# Reshaping a nanobody against a cupin barrel protein

A tryptophan in a loop marks this site on the target, a Cupin 2 conserved barrel domain-containing protein. The starting nanobody lays its third binding loop, CDR3, against that residue, while CDR1 and CDR2 reach charged side chains nearby. All structures and binding effects here are computed estimates, untested by experiment.

Target sequence: MKKYSLQKMTRGWFIGDFSPACLKTKAAEAGVKLYKKGDYEEAHFHKVATEVTAIISGKAKVNGRRYGAGDILVIEPGECADFLALEDVRTVVIKIPGAPNDKFIKEGPGNAEHCNPHGGKRKPLPRRRL

Starting nanobody: EVQLAESGGGLVEPGGSLRLSCAASGRSFRIYDMGWGRQAPGKQRELVATITSNGYTNYVDSVKGRFTISRDNAKNTVYLQMNSLKPEDTAVYYCNAARIGSSPSDKSSWGQGTQVTVSS

Co-folded model of the target and the binder:
Amino acid sequence: MKKYSLQKMTRGWFIGDFSPACLKTKAAEAGVKLYKKGDYEEAHFHKVATEVTAIISGKAKVNGRRYGAGDILVIEPGECADFLALEDVRTVVIKIPGAPNDKFIKEGPGNAEHCNPHGGKRKPLPRRRL
Amino acid sequence: EVQLAESGGGLVEPGGSLRLSCAASGRSFRIYDMGWGRQAPGKQRELVATITSNGYTNYVDSVKGRFTISRDNAKNTVYLQMNSLKPEDTAVYYCNAARIGSSPSDKSSWGQGTQVTVSS
């Protein structure tokens, strides 16, 4: 049995195809995210990976809805999500599979069609002429 | 997106010191973990020091005890204090910014670089 320190991991990510890692693999990425009250992770999506985020402590707003400790969010490829910490928040996050360069911010070229960061009002329309 | 501007590079003798600065603009500095990478001629760029948005630091072994990363969130600036400089520290030094929550496999932002030359 080997011991590691979460504080020594890059942004809390401890499994994946990167260094340092407790287990180097392309099958998944796993991490613990620590947020301070008011921290905001912009609306983003993954093209390949399914993200599973479990809220361990604190309260957050995701796509305009409130979640707290014990809630688990499954975010499918192409699905857009933001994250606002309403208090100090800890999460466990898993992405399956591990995919390099798979995080896309709404504001990037060609990405705006995937997201509405104000949560739930309406999904971006498919390509159509208006 | 964040824009990064490095300064403070130069020519210094072995055993000398330099302090690098990186000014961040365009987006809120608080949403980024910051770092310094370097690229020596003919080598790949490597991160040598990182500092999280919450102030936790990490260093590669080759600079540990000699380099200190710090950040000033009020000024949107990250610093690298480099002491006991060696010729092998000669490189272009780049500021790095990664969004809160990003994995190490996600893209990050790099500055234009500042040259550090350590020679006798």

Numbering runs sequentially along each chain, without an antibody scheme. Residues belong to the nanobody unless assigned to the target. The template is the best design so far.

## Trial 1: Ile100Gly + Ser102Gly

In CDR3, Ile100 rests against target Tyr35 and Asp39, while Ser102 hydrogen-bonds to target Arg11, Trp13 and Lys103. If both become glycine, binding is predicted to be poorer, so the template stays.

Gly100 loses the packing, and Gly102 keeps only the backbone bonds to target Arg11 and Trp13. Two extra glycines probably also loosen the loop.

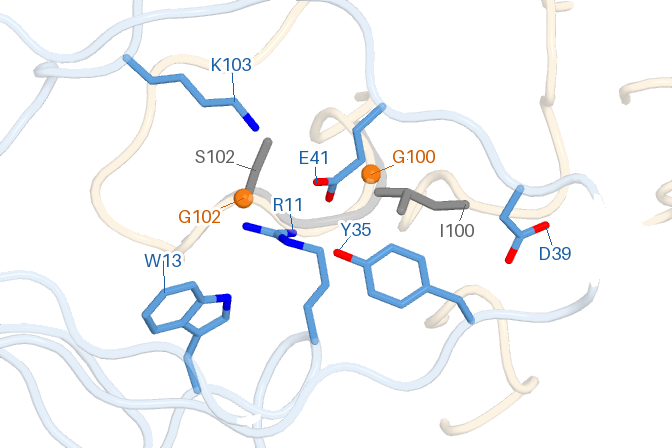
Ile100Gly + Ser102Gly near target Trp13, Tyr35 and Lys103, with old side chains gray, new ones orange and target residues blue. Throughout, dashed lines are the polar contacts of just the one model drawn; a bond that most other predictions lack is treated as absent in the text.

## Trial 2: Ser105Thr + Lys107Ser

Further along CDR3, Ser105 hydrogen-bonds to target Glu29 and Asn101, and Lys107 grazes the latter. The computed call on this pair is neutral, and neither is kept.

Threonine retains a hydroxyl and both bonds, which may explain the tolerance. Its added packing against target Glu29 and Pro100 brings no evident gain.

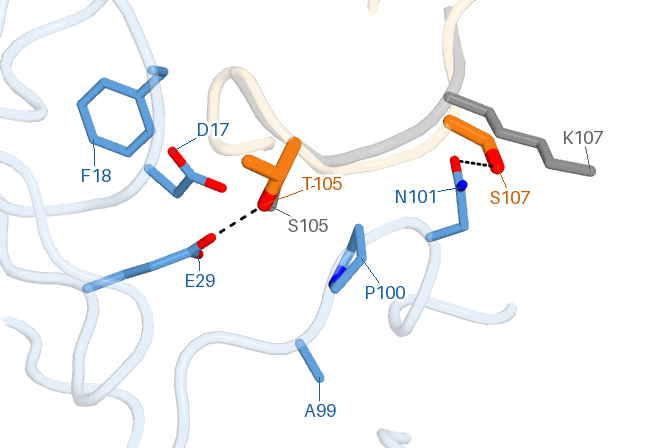
Ser105Thr + Lys107Ser beside target Glu29, Pro100 and Asn101.

## Trial 3: Ile31Phe + Asn54His

Ile31 in CDR1 only brushes target Tyr40 and Glu42, while Asn54 in CDR2 leans on target Lys36. Predicted engagement intensifies, and this variant becomes the template.

Phe31 now packs against target Tyr40. His54 keeps the lysine contact and adds a hydrogen bond to target Asp39. Both rings plausibly bridge small gaps, though their contributions cannot be separated.

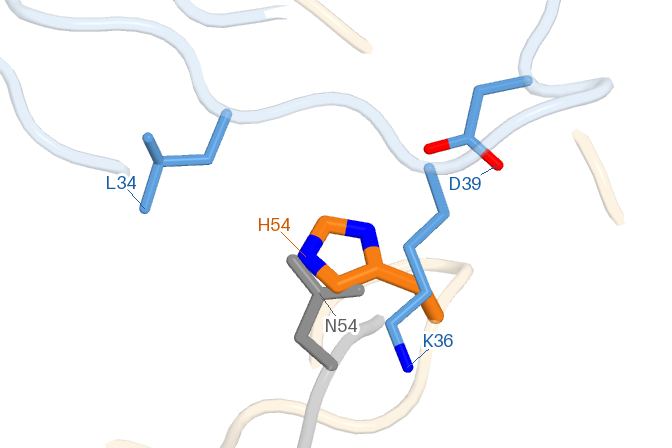
Asn54His with target Leu34, Lys36 and Asp39.

## Trial 4: Gly101Arg + Ser103Thr

In CDR3, the Gly101 backbone bonds to target Lys33, while Ser103 touches target Trp13 and hydrogen-bonds to target Glu29. With both replaced, binding is expected to be far poorer, and the template stands.

The variant cannot be placed reliably on the target, so its contacts are unknown. Crowding of a closely fitted loop is one possibility.

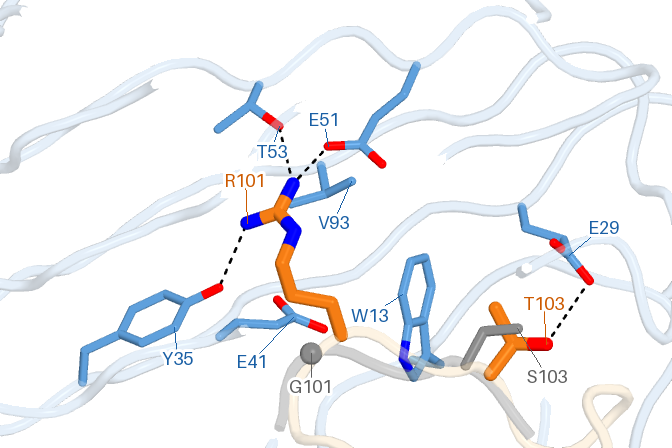
Gly101Arg + Ser103Thr with target Trp13, Glu29 and Tyr35.

## Trial 5: Tyr56Ala + Pro104Ala

Tyr56 in CDR2 lies against target Lys36, and Pro104 in CDR3 nestles among target Thr10, Trp13 and Phe18. The modeled verdict on binding is unfavorable, so both replacements are dropped.

Ala56 has no stable contact. Ala104 keeps proline's neighbors, but the bond from Ser102 to target Lys103 disappears. Proline's rigid ring may help hold the loop in shape.

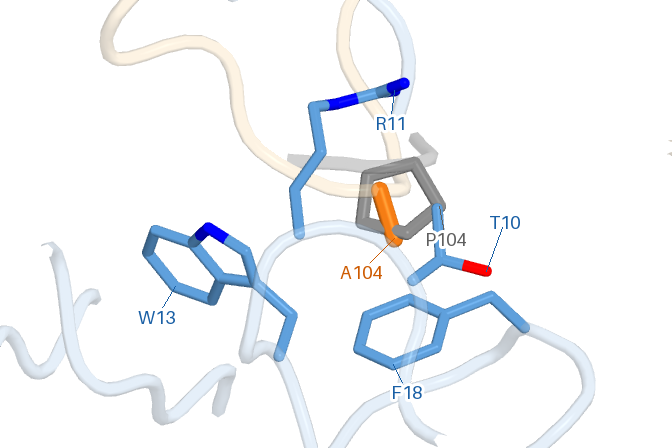
Pro104Ala among target Thr10, Trp13 and Phe18.

## Trial 6: His54Arg + Ser105Thr

His54 contacts target Lys36 and Asp39, while Ser105 bonds to target Glu29 and Asn101. Computed engagement wanes, leaving the template unchanged.

Arg54 loses both partners and merely skims target Leu34, whereas Thr105 keeps its bonds. Since threonine is tolerated in trial 2, suspicion falls on arginine, a long cation perhaps ill suited beside a lysine.

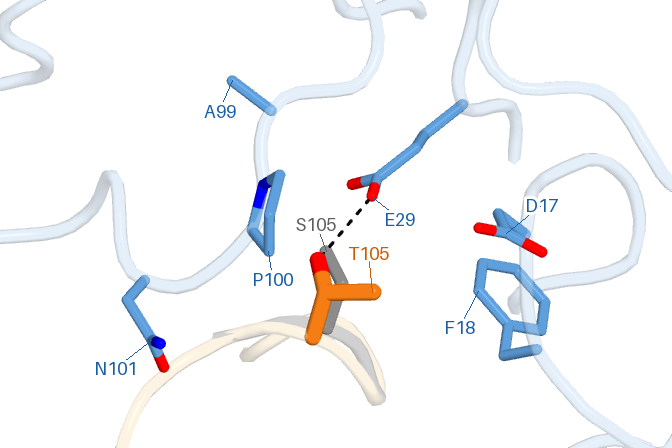
Ser105Thr near target Glu29, Pro100 and Asn101.

## Trial 7: Gly101Glu + Asp106Ser

Gly101 bonds through its backbone to target Lys33. Asp106, also in CDR3, forms a salt bridge with target Lys95 and touches target Lys103. If both are replaced, predicted binding is far poorer, and the pair is discarded.

Glu101 sits near the like charge of target Glu41, and Ser106 cannot form the salt bridge. Added repulsion and lost attraction probably compound each other.

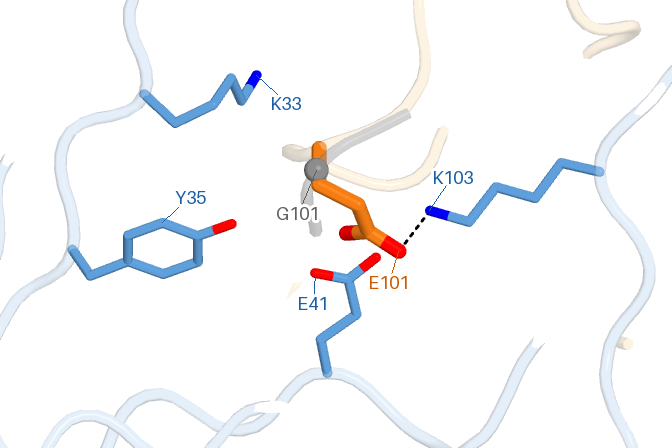
Gly101Glu beside target Lys33, Tyr35 and Glu41.

## Trial 8: Pro104Tyr + Lys107Tyr

Pro104 fits against target Thr10, Trp13 and Phe18, while Lys107 scarcely reaches target Asn101. The computed call is strongly unfavorable, so the template stays.

Tyr104 retains only target Phe18, and residues 101 to 103 each lose a backbone bond to the target. The bulky ring may lever the loop out of place.

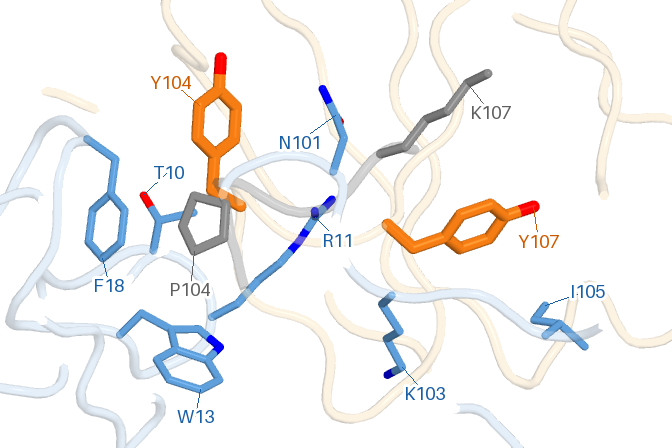
Pro104Tyr + Lys107Tyr with target Trp13, Phe18 and Asn101.

## Trial 9: Tyr56Ser + Arg99Pro

Tyr56 touches target Lys36. Arg99 in CDR3 makes a salt bridge with target Glu42 and lies against target Ile105. Modeled engagement strengthens, and both replacements join the template.

The contacts do not explain this: Ser56 has no lasting partner, and Pro99 only grazes target Lys103. Proline might preorganize CDR3 by restricting its backbone, but neither replacement is tested alone.

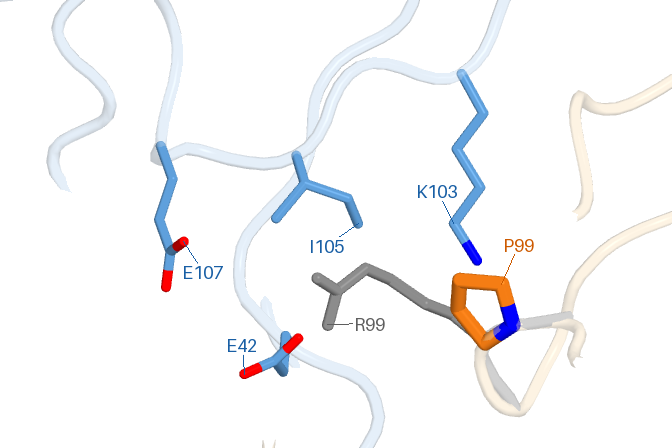
Arg99Pro near target Glu42, Lys103 and Ile105.

## Trial 10: Ser53Arg + Asp106Asn

Ser53 in CDR2 hydrogen-bonds to target Asp39, and Asp106 pairs with target Lys95. With these replacements, binding is expected to be poorer, and neither is kept.

Arg53 gains a salt bridge to target Asp39, while Asn106 trades its own for bonds to the backbone of target Asp102 and Lys103. As in trial 7, losing the charge at 106 may be costly.

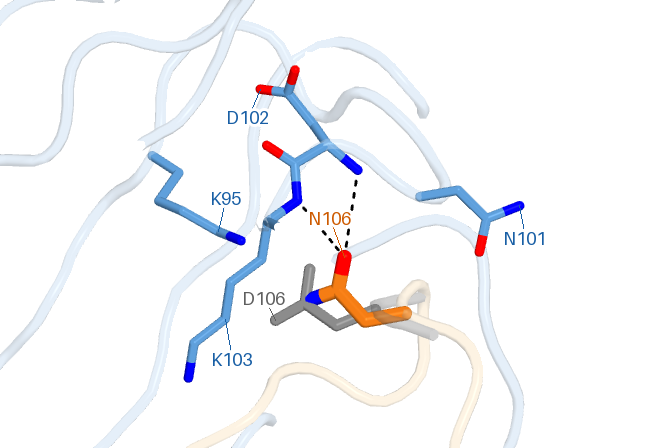
Asp106Asn with target Lys95, Asp102 and Lys103.

## Trial 11: Thr52Ser + Lys107Pro

Thr52 in CDR2 has no consistent target contact, and Lys107 brushes target Asn101. The predicted effect on binding is neutral, so the template holds.

Ser52 remains unengaged, while Pro107 settles against target Asn101 and Lys103. Extra packing here appears to be worth little.

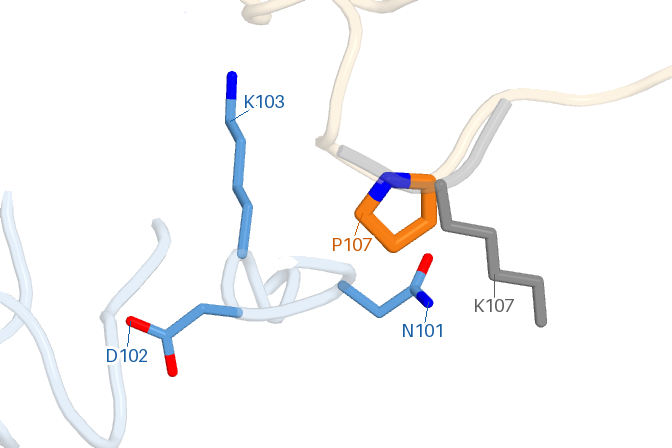
Lys107Pro beside target Asn101, Asp102 and Lys103.

## Trial 12: Phe31Val + Gly101Tyr

Phe31 rests on target Tyr40 and Glu42, and Gly101 bonds to target Lys33. Predicted engagement wanes, and the variant is set aside.

Val31 loses contact. Tyr101 packs widely and hydrogen-bonds to target Asp39, but Ile100 loses its hold on target Tyr35 and Asp39. The tyrosine may simply displace its neighbor, while valine seems too short.

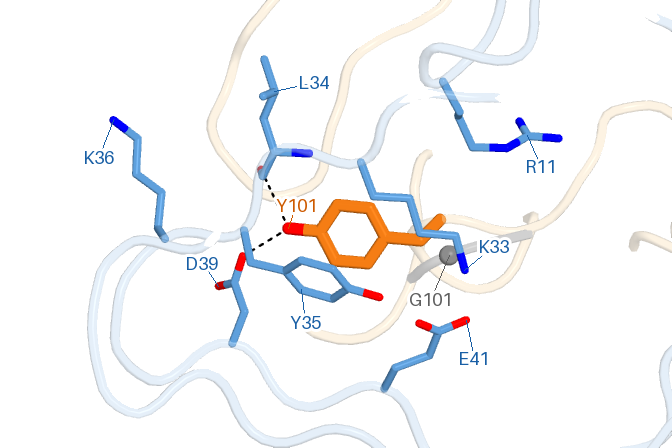
Gly101Tyr among target Lys33, Tyr35, Asp39 and Glu41.

## Trial 13: Ser28Asp + Lys107Pro

Ser28 in CDR1 lacks a stable partner, and Lys107 lightly touches target Asn101. If both are replaced, modeled binding is comparable, and the template is unchanged.

Asp28 also finds no partner. Pro107 again meets target Asn101 and Lys103 without apparent benefit.

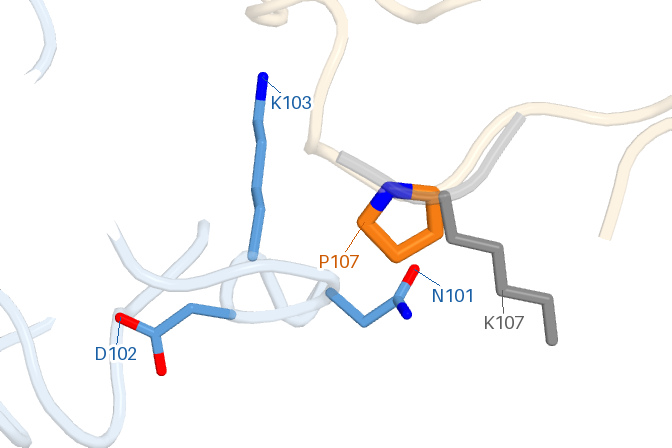
Lys107Pro with target Asn101, Asp102 and Lys103.

## Trial 14: Pro99Gln + Pro104Glu

Pro99 skims target Lys103, while Pro104 sits against target Thr10, Trp13 and Phe18. The computed verdict is unfavorable, so both prolines stay.

Gln99 reaches target Ile105. Glu104 gains a salt bridge with target Arg11 but loses the tryptophan. The new contacts probably fail to repay the lost ring packing and backbone rigidity.

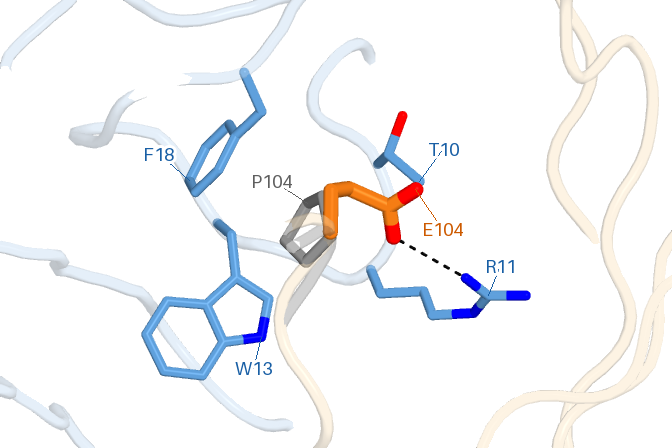
Pro104Glu near target Arg11, Trp13 and Phe18.

## Trial 15: Ser28Asp + Ser53Asn

Ser28 makes no lasting contact, and Ser53 hydrogen-bonds to target Asp39. Predicted engagement intensifies, and both replacements enter the template.

Asn53 keeps that bond, Phe31 and His54 gain packing on the same aspartate, and Ile100 shifts from target Tyr35 to target Tyr40. Asp28 still lacks a partner and is part of a neutral pair in trial 13, so Asn53 seems the likelier contributor, perhaps by settling its neighbors.

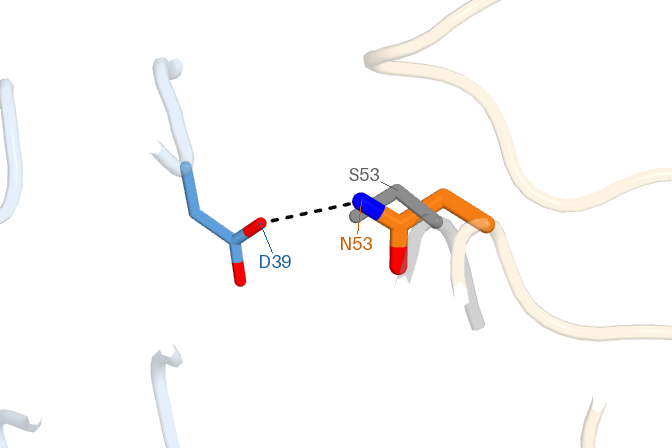
Ser53Asn beside target Asp39.

## Trial 16: Pro104Phe + Lys107Gln

Pro104 contacts target Thr10, Trp13 and Phe18, and Lys107 now rests on target Asn101. With both replaced, binding is expected to be poorer, so the template stands.

Gln107 gains hydrogen bonds to the target backbone. However, Phe104 loses target Trp13, and Gly101 and Ser102 each lose a backbone bond. As with tyrosine, a large ring appears to unseat the loop.

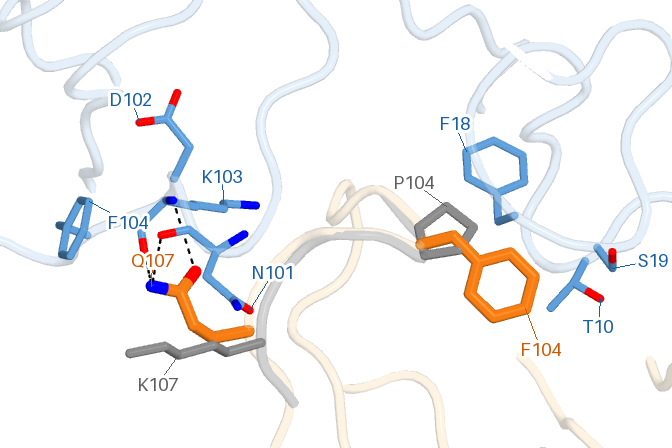
Pro104Phe + Lys107Gln with target Thr10, Phe18 and Asn101.

## What this target wants from a binder

The best design comes from trial 15 and carries Ser28Asp + Ile31Phe + Ser53Asn + Asn54His + Tyr56Ser + Arg99Pro. Its predicted binding is far better than the starting nanobody's, and its interface is modeled with confidence.

Final nanobody: EVQLAESGGGLVEPGGSLRLSCAASGRDFRFYDMGWGRQAPGKQRELVATITNHGSTNYVDSVKGRFTISRDNAKNTVYLQMNSLKPEDTAVYYCNAAPIGSSPSDKSSWGQGTQVTVSS

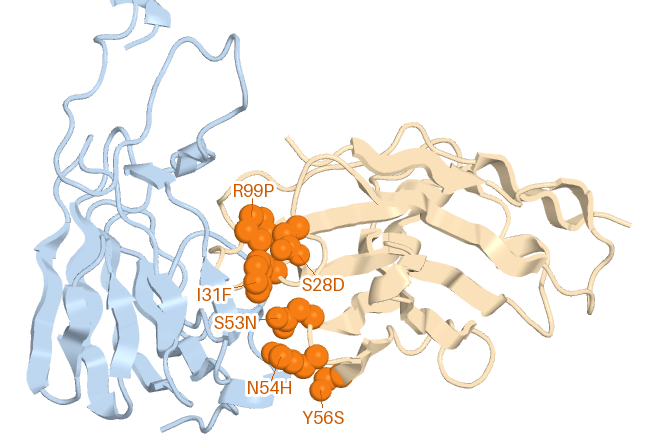
The whole final complex, with the target pale blue, the nanobody pale orange and side chains that differ from the start as orange spheres.

The predictions favor an interface carried by CDR3 residues 100 to 106, with the loop's backbone bonded to target Arg11, Trp13 and Lys33. They favor hydrophobic Ile100, glycine at 101, small hydroxyl side chains at 102, 103 and 105, compact Pro104 against target Trp13, and a negative charge at 106 facing target Lys95. Around target Asp39 and Tyr40, they favor an aromatic ring at 31 and medium-sized hydrogen-bonding side chains at 53 and 54.

Position 107 accepts serine or proline, and the original contacts at 56 and 99 appear dispensable. The models argue against large side chains at 101, replacing Pro104, neutralizing Asp106 and placing arginine at 53 or 54, even when new contacts appear. Because every trial pairs two replacements, each preference for a single position remains an inference.